# Reading the edge of a MORN repeat protein, one substitution at a time

The target is a MORN repeat variant protein from Streptomycetaceae, and the sequence used here may be only one domain of it. The binder is an antibody Fv, a heavy-chain and a light-chain variable domain, that covers a surface of mixed character: acidic side chains lie beside small greasy patches and exposed aromatic rings. Structures and outcomes alike are computed, with every verdict on binding resting on scores of predicted complexes, not on measurements.

Target sequence: MTRVNVDDPELDAELDQSVTYQGRLFTGETYEENPRTRVVVAETTYRDGLEDGPTRGWYPDGEIEFEGTVERGLPKGVWRSWHRNGRLAEEKEFGGRQGGVVALRRWSEDGELVEERTFGD

Starting antibody, numbered sequentially along each chain: VH: EVQLVESGGGLVQPKGSLKLSCAASGFKFGKFVMNWVRQAPGKGLEWVARIGSKSKKYATYYADSVKDRFTISRDDSQSMLYLQMNNLKTEDTAMYYCVRDPLFFSLGPSDSRSHYWGQGTLVTVSA VL: DIQMTQSTSSLSASLGDRVTISCRASQDISNRLNWYQQKPDGTVKVLIYYANLLYSGVPSRFSGSGSGTDYSLTISNLEQEDIATYFCQQINSYFRTFGGGTKLEIK

A model of the two together, with the target as the first chain:
Amino acid sequence: MTRVNVDDPELDAELDQSVTYQGRLFTGETYEENPRTRVVVAETTYRDGLEDGPTRGWYPDGEIEFEGTVERGLPKGVWRSWHRNGRLAEEKEFGGRQGGVVALRRWSEDGELVEERTFGD
Amino acid sequence: EVQLVESGGGLVQPKGSLKLSCAASGFKFGKFVMNWVRQAPGKGLEWVARIGSKSKKYATYYADSVKDRFTISRDDSQSMLYLQMNNLKTEDTAMYYCVRDPLFFSLGPSDSRSHYWGQGTLVTVSA
Amino acid sequence: DIQMTQSTSSLSASLGDRVTISCRASQDISNRLNWYQQKPDGTVKVLIYYANLLYSGVPSRFSGSGSGTDYSLTISNLEQEDIATYFCQQINSYFRTFGGGTKLEIK
């Protein structure tokens, strides 16, 4: 799978936010680095110019910040984020025909559940 | 980390000229599409002008209200965005913001995928 | 040239209320619409990308909906910090026009 730095001059985004590489719709992964530390802070998966597949992000110190899955530009399944201390911060479940949020859970930095919601439809 | 600092605002008479600058840091300026947005006192936001990156051949776009009077430009080697304002009118009085478009759409947090707004520079056009 | 209309210029609501702010485009913009929050101190923050996608770090009580020409921002369980002016912006063209804004006040 082609893996391209987001700073690559041949990687571009069109007005409709479709992503091209060397003038063609991009299929592969992009990665972004913190400019000072060069630590990878984000990875995104594309198919035919549209976000499709796993996506992950990290805090600048390398701790996982979030992860989830996208299907043709829409979030899919359960997305998770973590506090800087490594504890789970949020779970957000996406579902339905247009990928709306159907459930949400949030935890404090101390690990206490502080919000839990379900959304209709 | 990302910073946009506008300067060059001030008091100017009608039909006068003024050049605004925006100094960018903390990101690869040349990759990003840049904008000027203004807000007259007590009014809403108004998009003013847009300039593409090198890959977009630096294409420029202007709101009808400023077309043929304002010129947006950039110097990627200096990480600077400019707005040359000519034939100023009292209705051009506003806070002028330097705004960076996101590079790519992303659902997760990322500096390159976020809008950034400067704090603005005030232009007052008064006789 | 796409015109964006927010028909309600100001709105008052009580803490805990559900508030809906409307935005209408002069033509189909295919969900290419952002929502912004401007705090009283002038600070601007992006809330929603592409009509309904919540930007990271934005509270889940914010949501966006709509399609075609008609779009909405909803704030559930209104909090004091939500006092702000809310703007929509179309990103369907290079001419990134804003709506006129809706100022939200707490009763």

In the starting model, heavy-chain CDR-H1 and CDR-H2 meet the target's N-terminal stretch, including Asp7, Asp12 and Glu14. Heavy-chain CDR-H3 does most of the remaining work, running from Val6 and Leu11 past Glu32 and Thr44 to Phe66, Pro75 and Trp79. The light chain adds contacts at Leu15, Gln17 and Pro75. Each candidate below is compared with the running best, which at first is this starting antibody.

## The acidic strand and the centre of CDR-H3

Problem: Does binding survive heavy-chain p.Lys56Tyr and p.Asp111Arg intact?

Solution: No, it is predicted to weaken, and the starting antibody remains the running best. Heavy-chain Lys56, in CDR-H2, forms salt bridges with the target's Asp12 and Glu14, and its side chain hydrogen-bonds to the backbone of Ala13. Heavy-chain Asp111, in CDR-H3, makes only slight contact with the target's Glu32. The variant's own placement is too uncertain to read new contacts from. A likely contributor is that tyrosine has no positive charge to offer two acids, but the pair was tested together, so the share of each substitution is unknown.

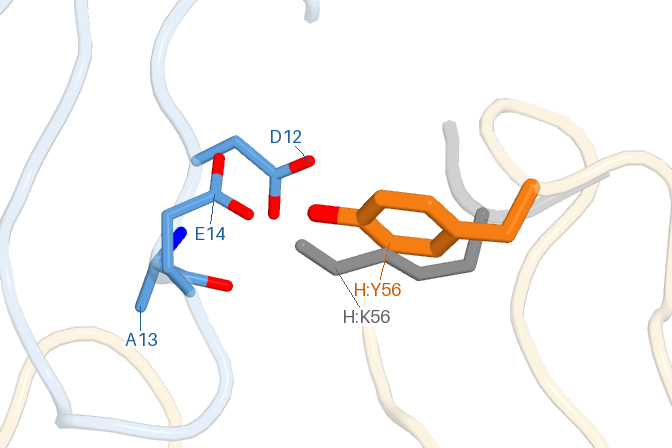
Heavy-chain p.Lys56Tyr laid onto the earlier design's pose, with the old side chain in gray, the new one in orange and the target's Asp12, Ala13 and Glu14 in blue. Only one of the repeated predictions is pictured each time, with dashes for its possible hydrogen bonds; a bond that most other predictions lack is treated as absent in the text.

Problem: What is the expected affinity change for the heavy-chain p.Gly108Asp variant?

Solution: A large decrease is predicted, so the running best is unchanged. Heavy-chain Gly108 sits in CDR-H3 and just grazes the target's Phe66. The model gives no dependable position for the aspartate. Because this substitution stands alone, the predicted loss belongs to it, and the probable reason is that a charged side chain is a poor match for an aromatic ring.

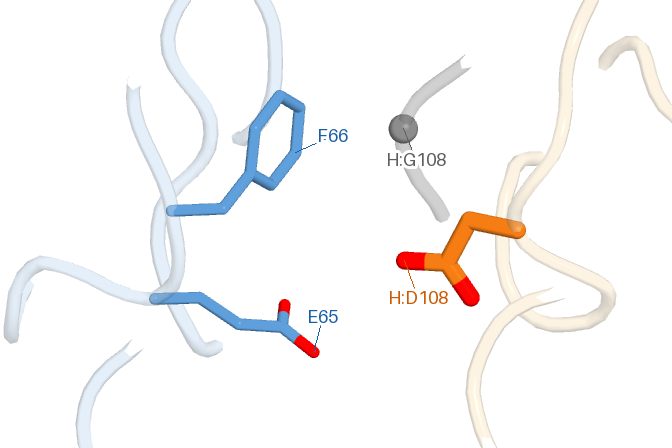
Heavy-chain p.Gly108Asp laid onto the earlier design's pose, beside the target's Glu65 and Phe66.

## The N-terminal stretch under CDR-H1 and CDR-H3

Problem: Is binding lost with heavy-chain p.Lys31Met and p.Phe104Lys plus light-chain p.Leu53Val?

Solution: Yes, binding is predicted to decline sharply, and the running best stays put. Heavy-chain Lys31, in CDR-H1, reaches the backbone of the target's Val6, Asp8 and Leu11 with side-chain hydrogen bonds and lies against Asp7. Heavy-chain Phe104, in CDR-H3, nestles among Val6, Leu11, Asp12, Ala13 and Val19. Light-chain Leu53, in CDR-L2, rests on Pro75. None of the replacements can be placed reliably. Methionine cannot replace lysine's charge or hydrogen bonds, and lysine is a poor substitute for phenylalanine in a largely nonpolar setting; either could plausibly account for the drop, and the trio does not say which.

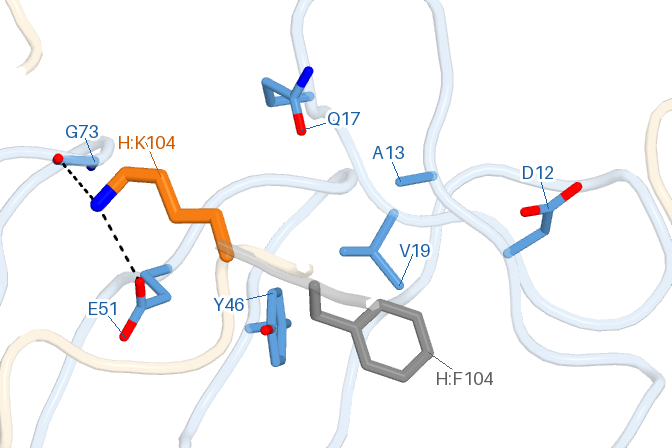
Heavy-chain p.Phe104Lys, with the target's Asp12, Ala13, Gln17, Val19, Tyr46, Glu51 and Gly73.

## Light-chain CDR-L3 beside Leu15

Problem: Is binding impaired by light-chain p.Ile91Val and p.Tyr94Leu?

Solution: Yes, the model expects it to be impaired, and the running best is kept. Both positions are in CDR-L3. Light-chain Tyr94 lies against the target's Leu15, while Ile91 only brushes it. The new side chains have no trustworthy pose. Both replacements are still hydrophobic, so the known contacts do not explain the loss, nor do they separate the two substitutions.

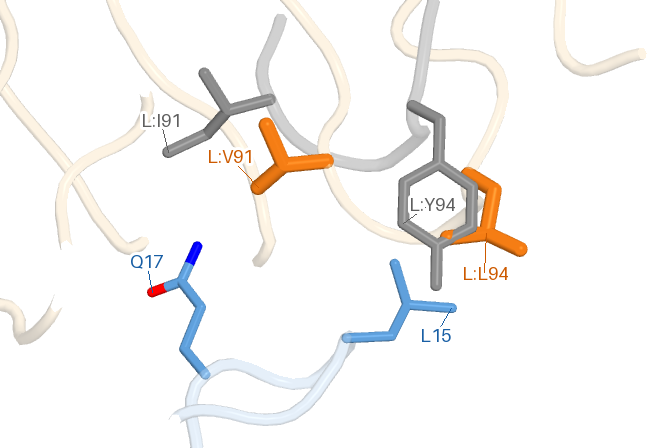
Light-chain p.Tyr94Leu and p.Ile91Val, with the target's Leu15 and Gln17.

## Both chains, from Asp12 across to Trp79

Problem: Would heavy-chain p.Lys56Ser and p.Leu103Pro with light-chain p.Leu53Ile help or hurt the interaction with the target?

Solution: Hurt, according to the prediction, and the running best does not change. Heavy-chain Lys56 again gives up its salt bridges to the target's Asp12 and Glu14, this time for a short, uncharged serine. Heavy-chain Leu103, in CDR-H3, has marginal contact with Val6 and Ala13, and light-chain Leu53 sits on Pro75. The modelled variant is not settled enough to show what replaces these contacts. Loss of the lysine's charge is a reasonable suspect, though the other two substitutions may contribute.

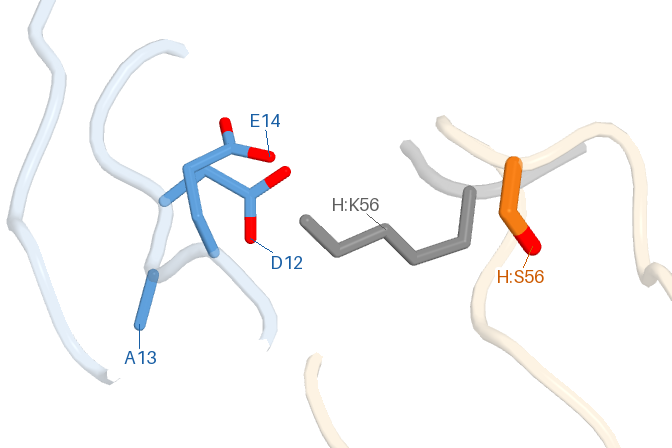
Heavy-chain p.Lys56Ser laid onto the earlier design's pose, with the target's Asp12, Ala13 and Glu14.

Problem: Heavy-chain p.Phe105Ile and p.Leu107Pro together with light-chain p.Arg96Trp would impair recognition of the target. True?

Solution: True, recognition is predicted to be impaired, and the running best holds. In CDR-H3, heavy-chain Phe105 covers the target's Gln17 and Leu107 lies on Pro75 and Trp79. Light-chain Arg96, in CDR-L3, has only a light touch on Leu15. With no reliable pose for the variant, the contacts cannot show which of the three substitutions matters.

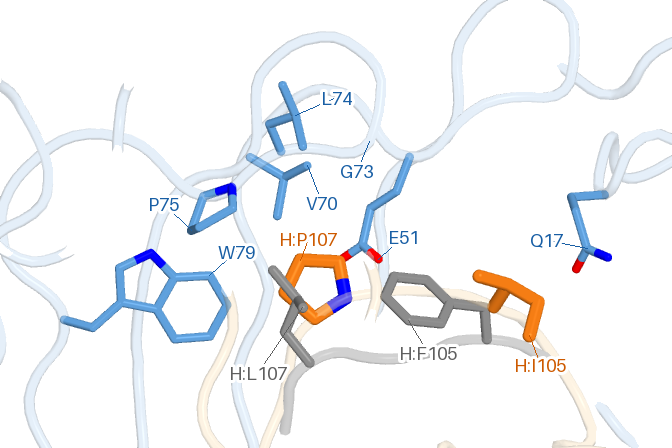
Heavy-chain p.Leu107Pro and p.Phe105Ile, with the target's Gln17, Glu51, Val70, Gly73, Leu74, Pro75 and Trp79.

## Facing Glu32 and Leu15

Problem: Does binding survive heavy-chain p.Asp111Glu and light-chain p.Tyr94Glu intact?

Solution: Yes, and it is predicted to improve, so this candidate becomes the running best. The contacts do not explain why. Heavy-chain Glu111 still places a negative charge near the target's negative Glu32, and light-chain Glu94 has less contact with Leu15 than the tyrosine had. The gain belongs to the pair, and its source stays open.

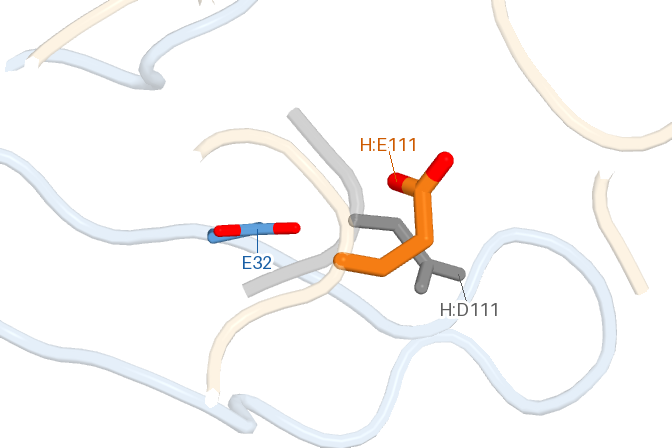
Heavy-chain p.Asp111Glu, with the target's Glu32.

## The Phe66 patch

Problem: What is the expected affinity change for the heavy-chain p.Gly108Ile variant?

Solution: An increase, and the candidate is carried forward as the running best. Glycine has no side chain and only skims the target's Phe66 and Trp79. Heavy-chain Ile108 instead packs against Ala42, Thr55 and Phe66. Heavy-chain Arg113 loses a hydrogen bond to Thr44, yet the predicted balance is favorable. This substitution is also tested alone, and added hydrophobic contact is the likely reason.

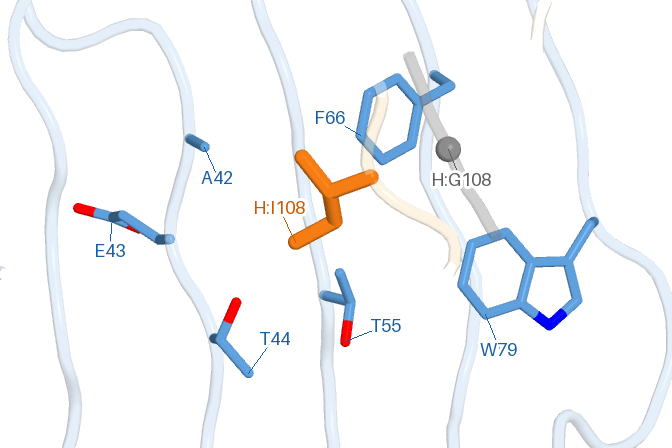
Heavy-chain p.Gly108Ile, with the target's Ala42, Glu43, Thr44, Thr55, Phe66 and Trp79.

## Gln17 and its neighbors

Problem: Is binding lost with heavy-chain p.Phe32Tyr and p.Phe105Ile?

Solution: No, it is predicted to be gained, and the pair enters the running best. Heavy-chain residue 32, in CDR-H1, has no steady contact with the target before or after the change. At position 105, isoleucine touches the target's Gln17 less than phenylalanine did. The contacts therefore offer no explanation for the improvement.

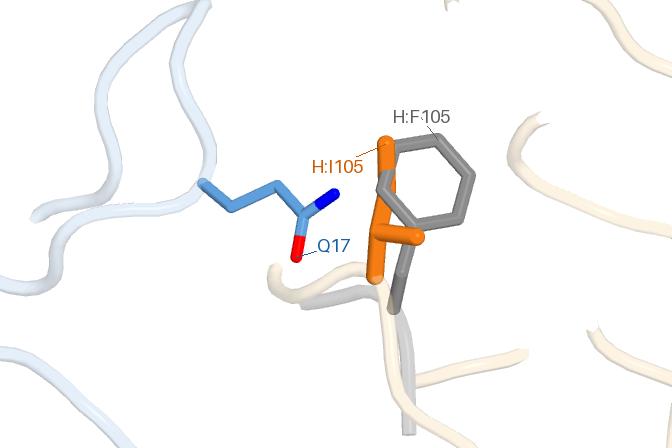
Heavy-chain p.Phe105Ile, with the target's Gln17.

Problem: Is binding impaired by heavy-chain p.Glu111Ile and light-chain p.Tyr50Leu?

Solution: Not at all; it is predicted to be enhanced, and this candidate is the new running best. Heavy-chain Glu111 holds a negative side chain close to the target's Glu32. Ile111 keeps the backbone hydrogen bond to Glu32 and adds packing on Pro35. Light-chain Leu50, in CDR-L2, still covers Gln17 as tyrosine did. Nearby, heavy-chain Leu107 and Ile108 gain contact with Trp79 and Ser112 gains contact with Val6, while Arg113 loses a salt bridge to Glu51. Relief of like-charge repulsion probably helps, although the two substitutions are not separated.

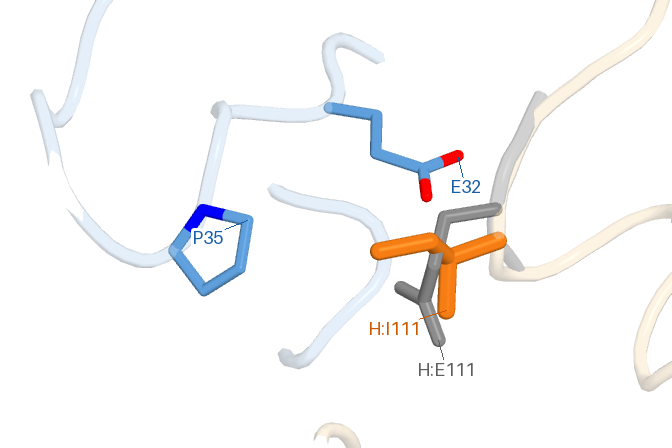
Heavy-chain p.Glu111Ile, with the target's Glu32 and Pro35.

## The Pro75 and Trp79 corner

Problem: Would heavy-chain p.Leu107Pro and p.Ser114Arg with light-chain p.Leu53Asn help or hurt the interaction with the target?

Solution: Neither, really: predicted binding is about the same, and the running best is retained. Heavy-chain Pro107 trades contact with the target's Trp79 for contact with Val70 and Gly73, keeping Pro75. Heavy-chain Arg114 barely reaches Glu65, and light-chain Asn53 has a weaker hold on Leu74 than leucine. Elsewhere, heavy-chain Ile108 picks up Glu51 and Val70 but drops Trp79, and Ile111 drops Pro35. These gains and losses may roughly cancel.

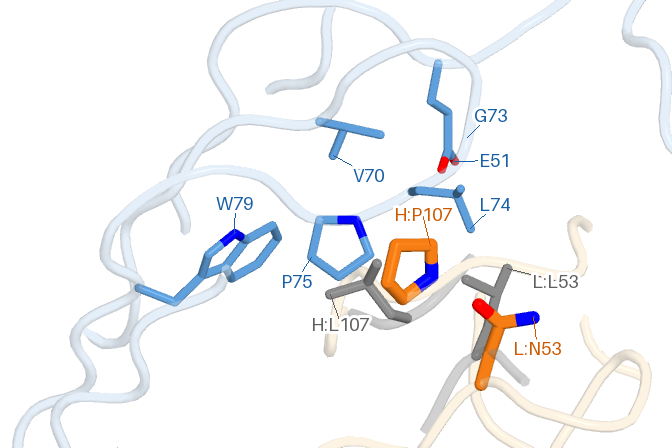
Heavy-chain p.Leu107Pro and light-chain p.Leu53Asn, with the target's Glu51, Val70, Gly73, Leu74, Pro75 and Trp79.

Problem: Heavy-chain p.Leu107Pro and light-chain p.Asn52Ser would impair recognition of the target. True?

Solution: Not true; recognition is predicted to stay steady, with no change to the running best. Heavy-chain Pro107 keeps its contact with the target's Trp79 but not with Pro75. Light-chain Ser52, in CDR-L2, hydrogen-bonds to the backbone of Gln98 and also packs there, where asparagine made a hydrogen bond. Light-chain Gly66 adds a backbone hydrogen bond to Gln98, while Leu50 loses its packing on Gln17. Again, offsetting changes are a fair reading.

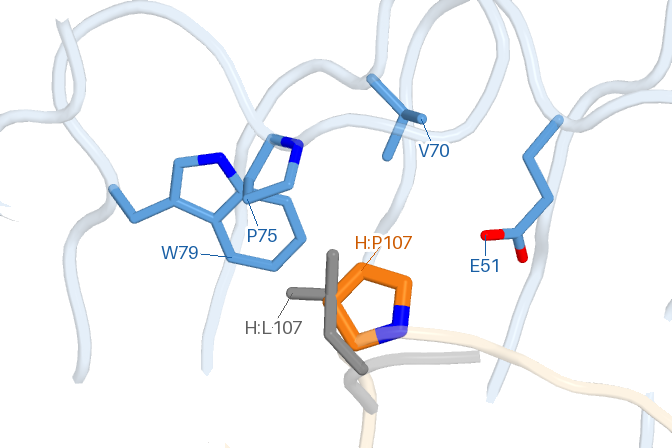
Heavy-chain p.Leu107Pro, with the target's Glu51, Val70, Pro75 and Trp79.

Problem: Does binding survive heavy-chain p.Asp101Pro and p.Leu107Ser with light-chain p.Asn92Tyr intact?

Solution: Yes, and it is predicted to improve, making this candidate the running best. Heavy-chain residue 101, in CDR-H3, has no steady target contact with either side chain. Ser107 touches the target's Pro75 and Trp79 only slightly, where leucine packed on both, and light-chain residue 92 stays at the margin of Leu15. The visible gains lie elsewhere: heavy-chain Arg113 forms a salt bridge with Glu51, and light-chain Arg32 hydrogen-bonds to the backbone of Asp16. The new charge pairing may help, but no single substitution can be credited.

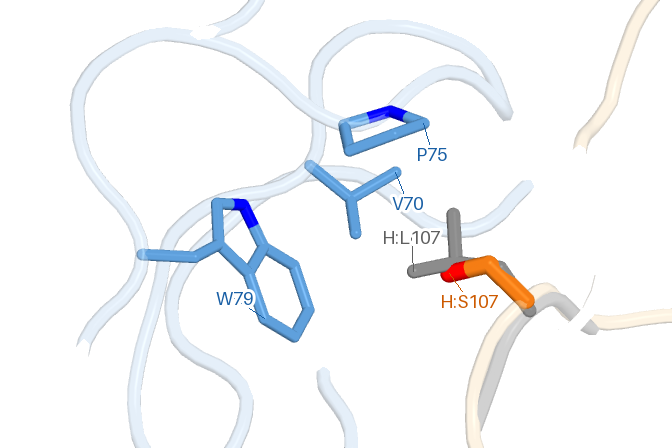
Heavy-chain p.Leu107Ser, with the target's Val70, Pro75 and Trp79.

## The cluster around heavy-chain Arg113

Problem: What is the expected affinity change for the heavy-chain p.Ile111Leu and p.Arg113Tyr variant?

Solution: A large decrease, so the running best stands. Heavy-chain Arg113, in CDR-H3, hydrogen-bonds to the target's Thr30, Thr44 and Tyr46 and forms salt bridges with Glu32 and Glu51. Tyr113 keeps only faint contact in this area and touches neither Glu51 nor any other partner firmly. Leu111 retains the backbone hydrogen bond to Glu32 but loses Pro35. Losing arginine's positive charge between two acids is the likeliest cause, with some doubt because position 111 changed too.

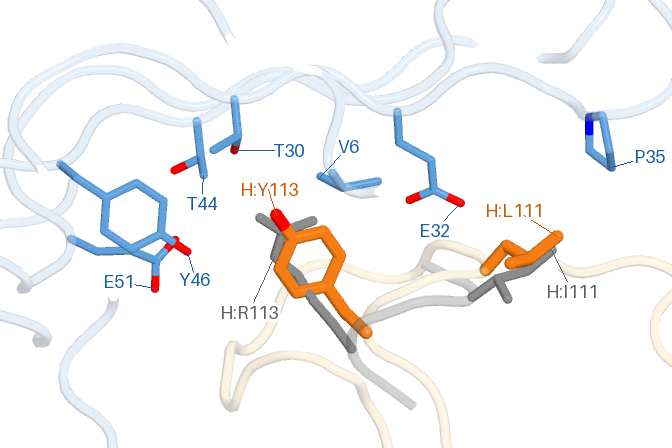
Heavy-chain p.Arg113Tyr and p.Ile111Leu, with the target's Val6, Thr30, Glu32, Pro35, Thr44, Tyr46 and Glu51.

## The overall best

The best design overall is the candidate that brought in heavy-chain Pro101 and Ser107 with light-chain Tyr92. It is predicted to bind far better than the starting antibody, and its modelled interface is confident.

Final antibody: VH: EVQLVESGGGLVQPKGSLKLSCAASGFKFGKYVMNWVRQAPGKGLEWVARIGSKSKKYATYYADSVKDRFTISRDDSQSMLYLQMNNLKTEDTAMYYCVRPPLFISSIPSISRSHYWGQGTLVTVSA VL: DIQMTQSTSSLSASLGDRVTISCRASQDISNRLNWYQQKPDGTVKVLIYLANLLYSGVPSRFSGSGSGTDYSLTISNLEQEDIATYFCQQIYSEFRTFGGGTKLEIK

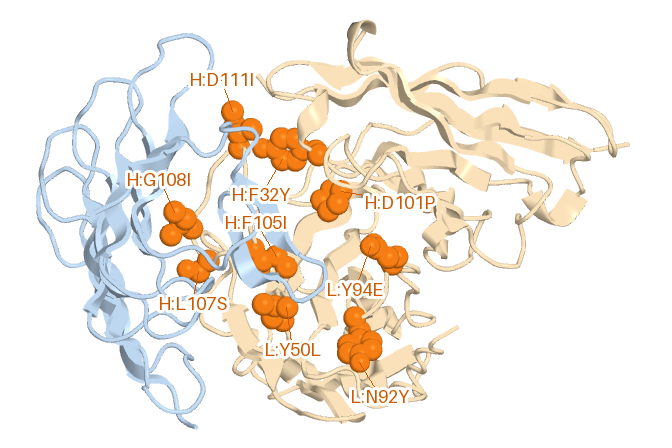
The whole final complex, with the target in pale blue, the binder in pale orange and the side chains that differ from the start as orange spheres.

## What this target wants from a binder

The predictions favor positive charge where the target is acidic. Heavy-chain Lys56 suits Asp12 and Glu14, and both uncharged replacements came in weaker candidates. Heavy-chain Arg113 suits Glu32 and Glu51, and its loss accompanied a large predicted drop. Heavy-chain Lys31 and Phe104 look worth keeping for the N-terminal stretch, though they were changed only together.

The clearest lesson is at heavy-chain position 108, where both substitutions were tested alone: beside Phe66, the predictions favor a hydrophobic side chain such as isoleucine and disfavor aspartate. At heavy-chain position 111, near Glu32 and Pro35, isoleucine belongs to the best design, but every change there had a companion.

Other positions look more tolerant. Heavy-chain 107 does not seem to need a large hydrophobic group, since proline left predicted binding level twice and serine came with a gain. Heavy-chain Ile105 appeared in both a weaker and a stronger candidate, so context matters. On the light chain, Leu50 and Glu94 arrived with gains that remain unexplained, and no replacement of Leu53 came with an improvement. The predictions advise against giving up the lysine and arginine that face the acids, or placing a negative charge against Phe66.